# Fitting a minibinder to a Vibrio GIY-YIG nuclease family protein

An arginine projects from a helix near the C-terminus of the target, a GIY-YIG nuclease family protein from Vibrio. It offers a binder both a charged tip and a long hydrocarbon stem. All structures and outcomes here are computed rather than measured, so read every binding effect as a prediction.

Target: MIEVFKISKLSEARAIKCLPYDEYTYPYPIRLTCILQCTTNPNLIKVGRSYDLYERVKTINRQTQKWANLSFELKYVIRSNPVLENAFKLELRNNKHPLNSKIDGSEELYDISGYAWKRLSTLVRKVVSIQQHT

Starting binder: SVTVTIRVFPSDTAEDIIEKIMDGGVELFHRSGSGDAARRLVHENLSALLRSGQISEEEFQEVLEEEEDLAETMEAHQ

Structure prediction before any mutation:
Amino acid sequence: MIEVFKISKLSEARAIKCLPYDEYTYPYPIRLTCILQCTTNPNLIKVGRSYDLYERVKTINRQTQKWANLSFELKYVIRSNPVLENAFKLELRNNKHPLNSKIDGSEELYDISGYAWKRLSTLVRKVVSIQQHT
Amino acid sequence: SVTVTIRVFPSDTAEDIIEKIMDGGVELFHRSGSGDAARRLVHENLSALLRSGQISEEEFQEVLEEEEDLAETMEAHQ
């Protein structure tokens, strides 16, 4: 099962708990997938994974404010086994933004301005549907 | 027959309703296996928003194009 949580404020992320570990992740819970959107540029998104998205988003913003004067809002959390970070990266493989490497290296930036879709929610629906059927 | 209910509240914005319509289309596809059924559901409900003046003709066409791409993707991965 894949669960999608649309986030309107960061505090909501605290209520979303990881799925328990399996034989591949033992003894650690399965990380949550997250999608963040830049506050001043809706075409600029970040895809990542974390055990603690509340703290992860704060860390990301500390770095992006320092190096690029950018801020990001958490828009979606996806709870699933397996983690869907790589599925999103595959869908976005041709939209990678060339931001400098001094931003947290566990996440990549994507520019969806050339994407056919106006809505981030449609990207989420597409990736989730592919994964539910494979 | 397979049906999907789209529940709209008075406090919903037009954007809230569009999101519910698109979610309904995905649910109908999963339960019926029919991309055509999903397309019809989305088209009918978006048409109601257009007739009521809650969305523009431009937004109506944009959402339909997004639905077509999504439905094609879902069909390809059945």

That arginine is target R125, and the loop preceding its helix carries W117, K118 and R119. The 78-residue binder meets this basic surface with helices 1 and 3. Each candidate alters the running best, initially the starting binder.

## Both binder helices against the basic surface

What does H30G+L70H, one change in each contacting helix, do?

Result: Computed binding goes down sharply. Binder H30 originally meets target Q132 and H133, while binder L70 rests against target R125. The candidate cannot be placed reliably. Glycine may loosen the helix, and histidine may be too polar to replace leucine.

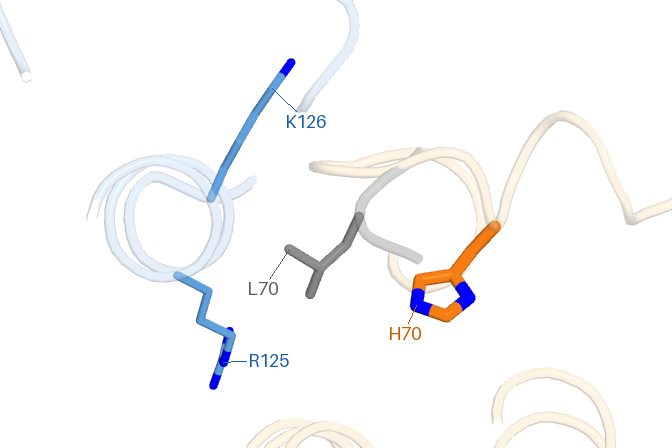
L70H is overlaid on the earlier pose near target R125 and K126, with the old side chain gray, the new one orange and target residues blue. These views use one predicted model apiece and draw its polar contacts as dashes; a bond that most other predictions lack is treated as absent in the text.

How does M22N+V63Y fare?

Result: It is predicted to destabilize the complex greatly. Binder M22 lies against target R125, and binder V63 grazes target R119. No dependable pose emerges, so lost nonpolar contact and added bulk both remain possible causes.

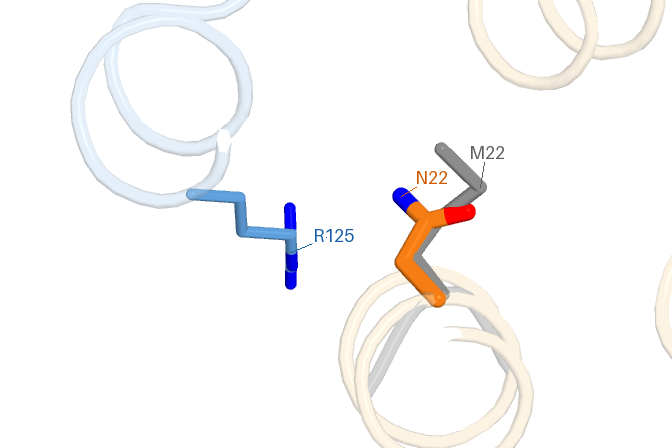
M22N is overlaid on the earlier pose beside target R125.

What about E66R+L70M, both in helix 3?

Result: Expect much lower affinity. Binder E66 lies against target W117, forms a salt bridge with R119 and hydrogen-bonds to T122. The new contacts are uncertain. Arginine would plausibly repel target R119, although the methionine could also contribute.

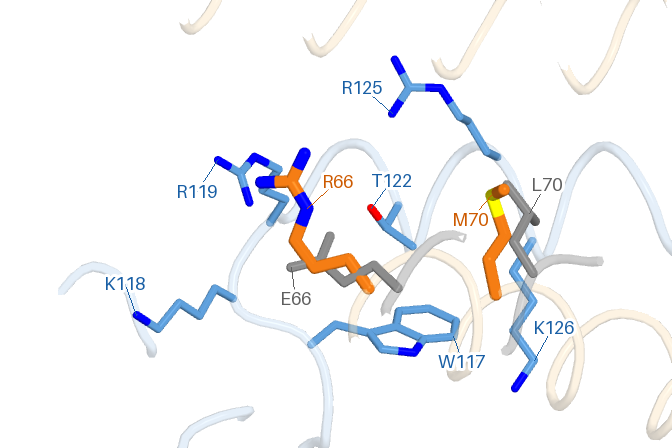
E66R+L70M is overlaid on the earlier pose with target W117, K118, R119, T122, R125 and K126.

Where does E15D+T73Y lead?

Result: Computed binding falls steeply, leaving the placement unclear. Binder E15 pairs with target R119, and binder T73 nestles against target K126 and I130. Aspartate may fall short, or tyrosine may crowd the target helix.

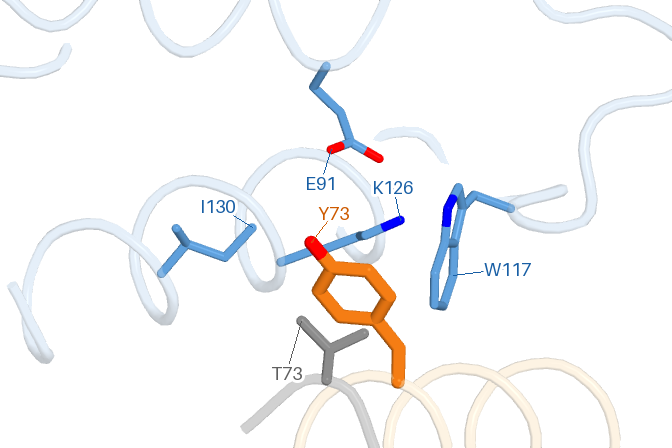
T73Y appears with target E91, W117, K126 and I130.

What happens when E59D shortens an acid in helix 3?

Result: Predicted affinity is essentially unchanged, and E59 stays. Its salt bridge to target R119 disappears with aspartate. That bridge seems dispensable, perhaps because binder E15 and E66 also engage this arginine.

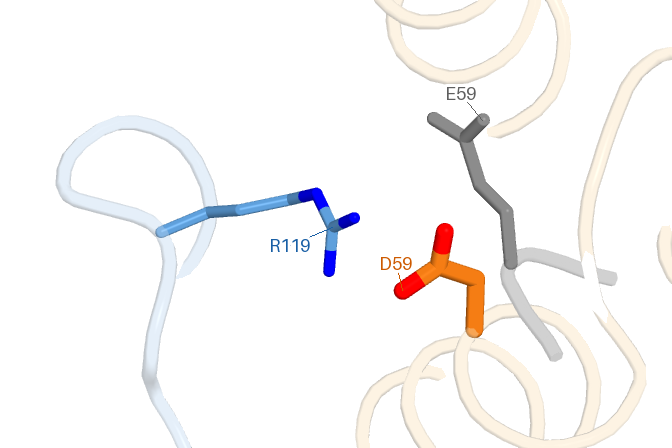
E59D appears beside target R119.

How does M22F in helix 1 compare?

Result: This change alone is expected to reduce affinity greatly. Methionine's contact with target R125 gives way to an unresolved pose, suggesting that a flexible chain fits here better than a rigid ring.

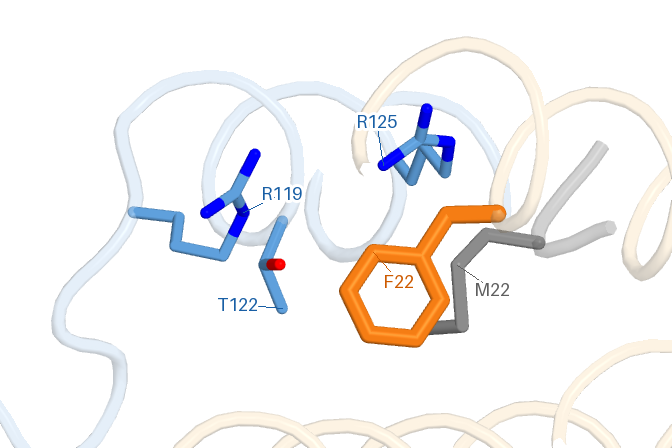
M22F is shown with target R119, T122 and R125.

## The target loop and the R125 neighborhood

What follows from E62Q+L70V in helix 3?

Result: Computed binding goes up, and this candidate becomes the running best. Binder E62 only brushes target K118, whereas Q62 lies against it and hydrogen-bonds to the target A116 backbone. Unlike charged glutamate, glutamine can donate a hydrogen bond. Binder V70 keeps the contact with target R125 and adds K126.

Elsewhere, binder V26, H30 and D69 gain contacts with target R125, S129 and K126 respectively, while binder E19 loses a backbone hydrogen bond with target R125. The smaller valine may let the helices settle closer, but neither change is tested alone.

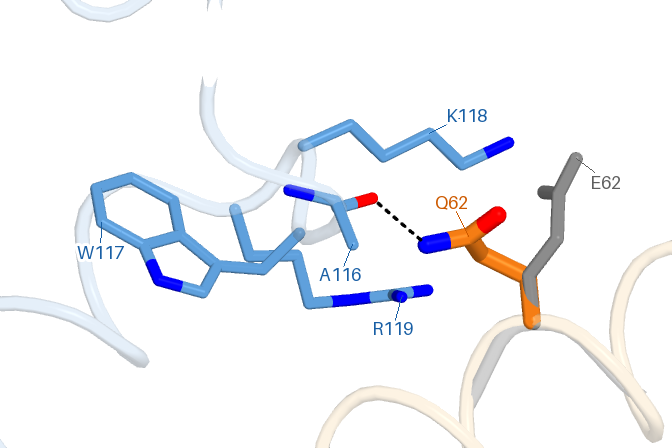
E62Q is shown with target A116, W117, K118 and R119.

What is the effect of replacing two acids through D23L+E59Q?

Result: The pair is predicted to destabilize the complex severely. Binder D23 and E59 form salt bridges with target R125 and R119 respectively, and their neutral replacements yield no trustworthy pose. Since E59D loses its bridge harmlessly, D23L is the likelier cause.

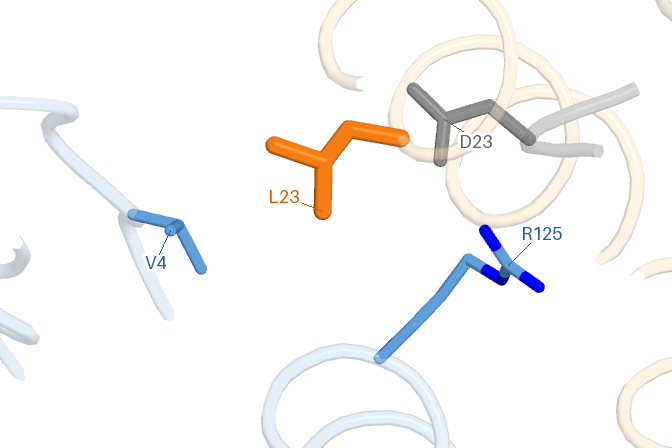
D23L appears with target V4 and R125.

Does the extra methyl group of G24A in helix 1 matter?

Result: It is expected to enhance affinity and joins the running best. Neither residue touches the target steadily, so contacts do not explain the gain. Alanine favors helices more than glycine does and may steady the segment carrying binder M22 and D23.

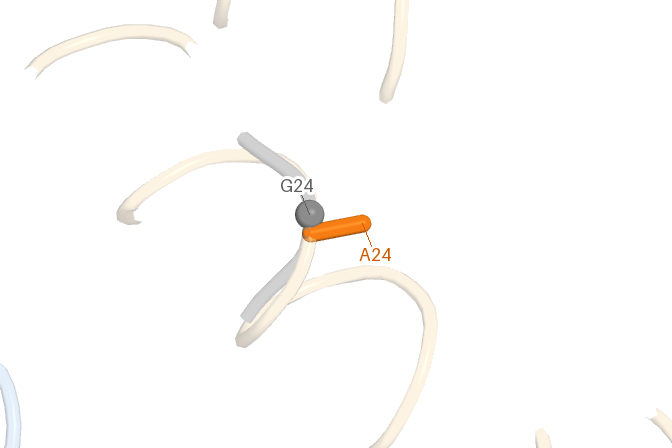
G24A is shown with no target residue close enough to draw.

How does adding acids through V26D+T73E turn out?

Result: Computed binding drops a long way. Binder V26 leans on target R125, and binder T73 on target K126 and I130. The new arrangement is uncertain, but charges may suit these largely nonpolar contacts poorly, even on a basic target.

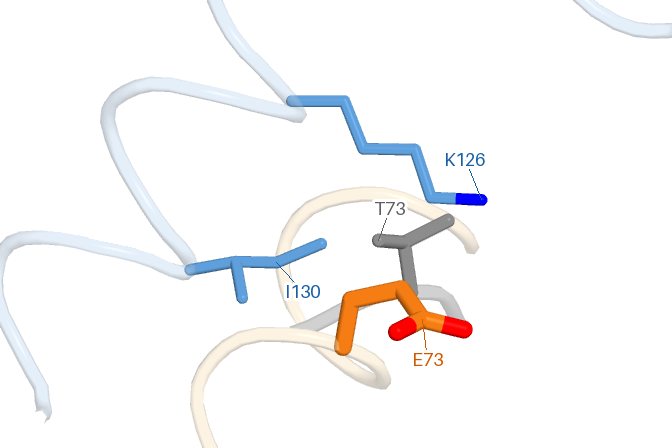
T73E appears beside target K126 and I130.

And V26E+Q62W?

Result: A large loss of affinity is predicted, with no reliable placement. Glutamate puts a charge where valine meets target R125, and tryptophan replaces the amide bonded to the target A116 backbone. Either could be responsible.

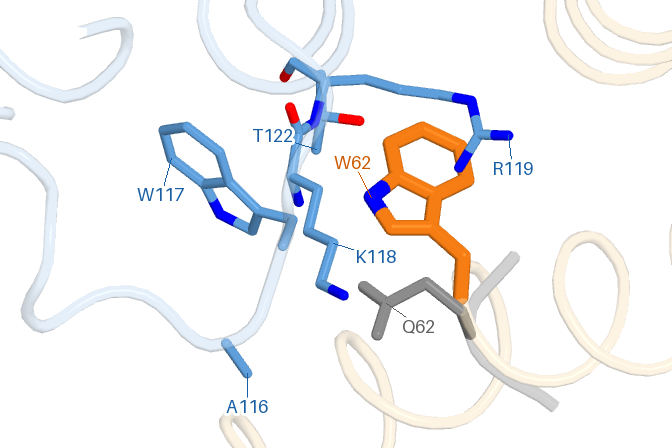
Q62W is overlaid on the earlier pose with target A116, W117, K118, R119 and T122.

What comes of E19D+V70L?

Result: It is expected to reduce affinity sharply, and the pose is unresolved. Binder E19 hydrogen-bonds to target S121 and pairs with R125, which a shorter acid may not manage. Restoring leucine may also disturb valine's fit against target R125 and K126.

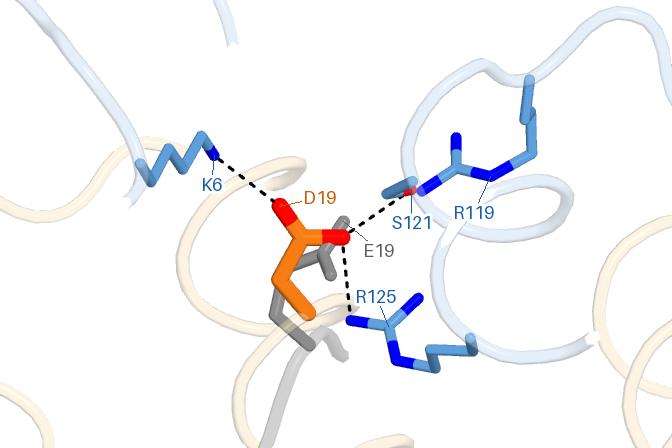
E19D is shown with target K6, R119, S121 and R125.

What if D23E lengthens an acid while keeping its charge?

Result: Computed binding goes down steeply. Binder D23 bridges to target R125, but the glutamate version finds no convincing pose. Charge alone seems insufficient, since an extra methylene may misplace the carboxylate.

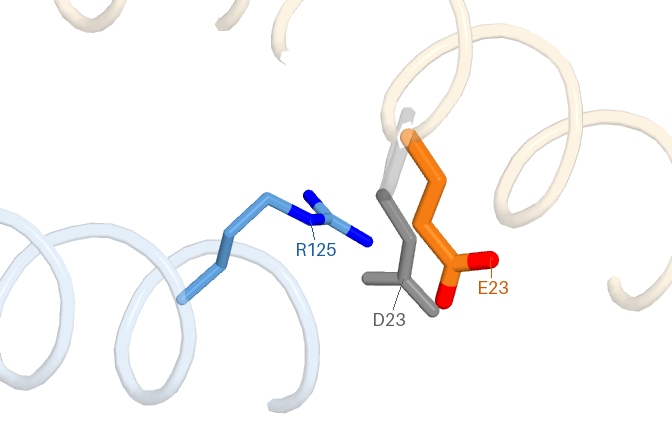
D23E appears beside target R125.

## Along the target helix and its flanks

How does the complex respond to H30E+M74N?

Result: Strong destabilization is predicted. In the running best, binder H30 touches target S129 and hydrogen-bonds to H133, while binder M74 also meets target S129. The new contacts cannot be assigned, but an acid and a short amide may cover this patch poorly.

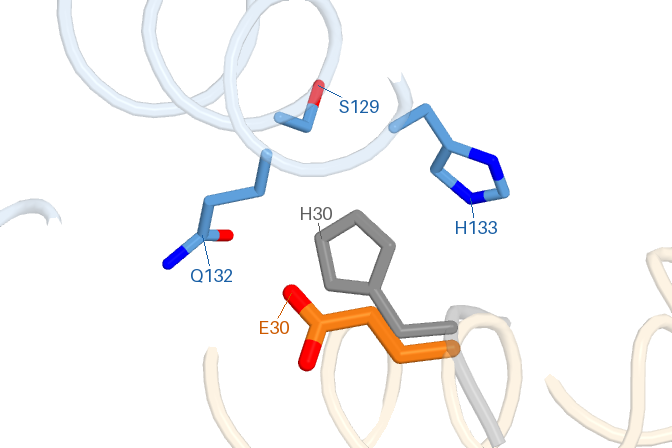
H30E is overlaid on the earlier pose with target S129, Q132 and H133.

What does E19Y+H30S do in helix 1?

Result: Predicted affinity falls greatly, and the binder shifts. Binder Y19 touches target R125 but lacks glutamate's salt bridge and its bond to target S121. Binder S30 hydrogen-bonds to the target H133 backbone. Binder D23 leaves target R125 for S129 and H133, while binder E15 and V26 lose their arginine contacts. The new hydrogen bonds apparently cannot make up for these losses.

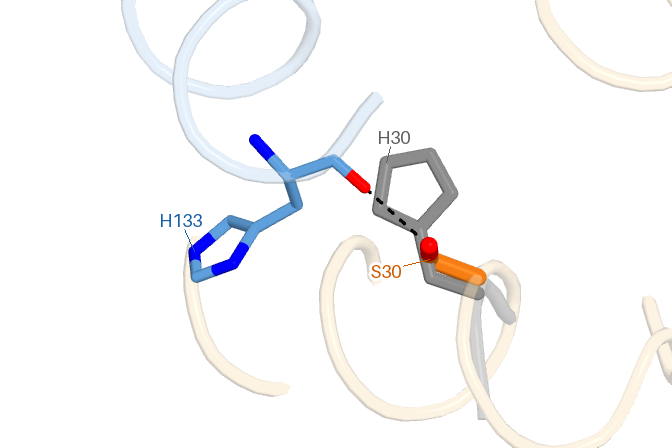
H30S is shown near target H133, with the old binder overlaid on the new pose.

What about L28V+E67N, in helices 1 and 3?

Result: The pair is predicted to stabilize the complex and enters the running best. Neither position has a lasting target contact before or after, so the contacts offer no explanation. An effect within the binder is possible.

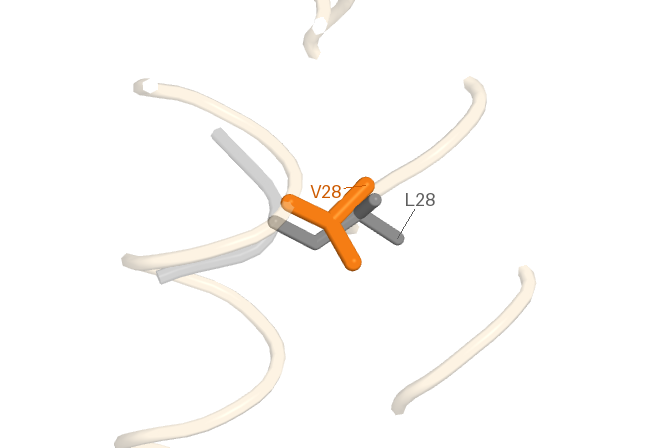
L28V is shown with no target residue near enough to draw.

How does E19H fare on its own?

Result: Computed binding goes down heavily, with no dependable pose. Histidine, mostly neutral, cannot reproduce glutamate's salt bridge to target R125 and may also miss S121. Together with the aspartate and tyrosine candidates, this suggests that both charge and reach matter.

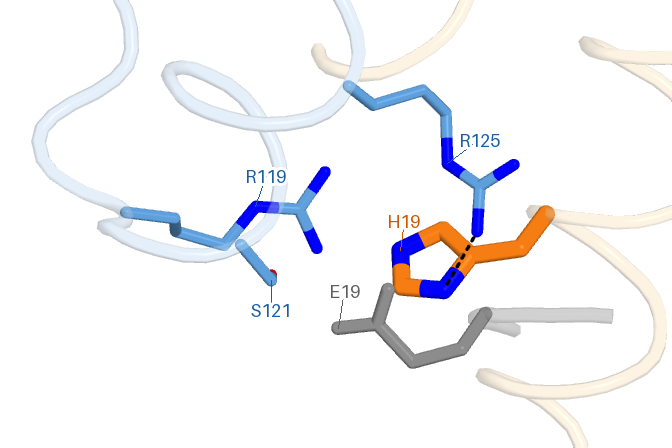
E19H appears with target R119, S121 and R125.

## The whole interface

The overall best carries G24A+L28V+E62Q+E67N+L70V. Its predicted binding is far better than the starting binder's, and its interface is modeled with confidence.

Final binder: SVTVTIRVFPSDTAEDIIEKIMDAGVEVFHRSGSGDAARRLVHENLSALLRSGQISEEEFQQVLEENEDVAETMEAHQ

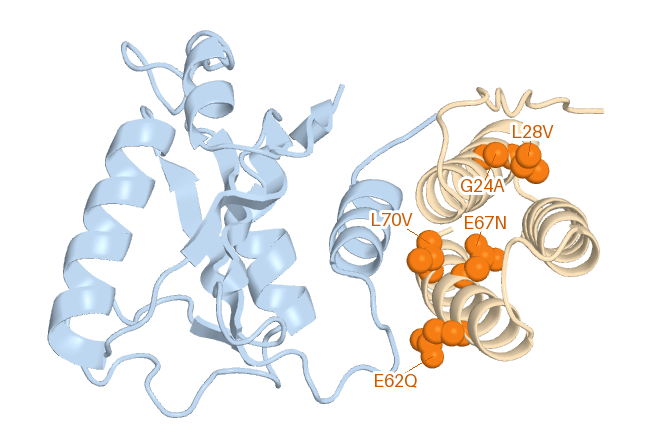
The final complex shows the target in pale blue and the binder in pale orange, with changed side chains as orange spheres.

The predictions favor surrounding target R125 with acids of particular lengths, binder E19 and D23, and modest nonpolar side chains, binder M22, V26 and V70. At the target loop, they favor binder E66 facing R119, supported by binder E15, and an amide at binder position 62 that reaches the backbone. The salt bridge from binder E59 appears optional.

Farther along, binder H30, T73 and M74 cover the target helix. Binder D69 meets target W117 and K126, and binder H77 meets target I130, though neither is varied. Away from the contacts, the predictions favor binder A24 and the pairing of V28 with N67. They argue against resizing or neutralizing the acids around target R125, placing positive charge near target R119, and putting bulky rings or acids into the nonpolar contacts.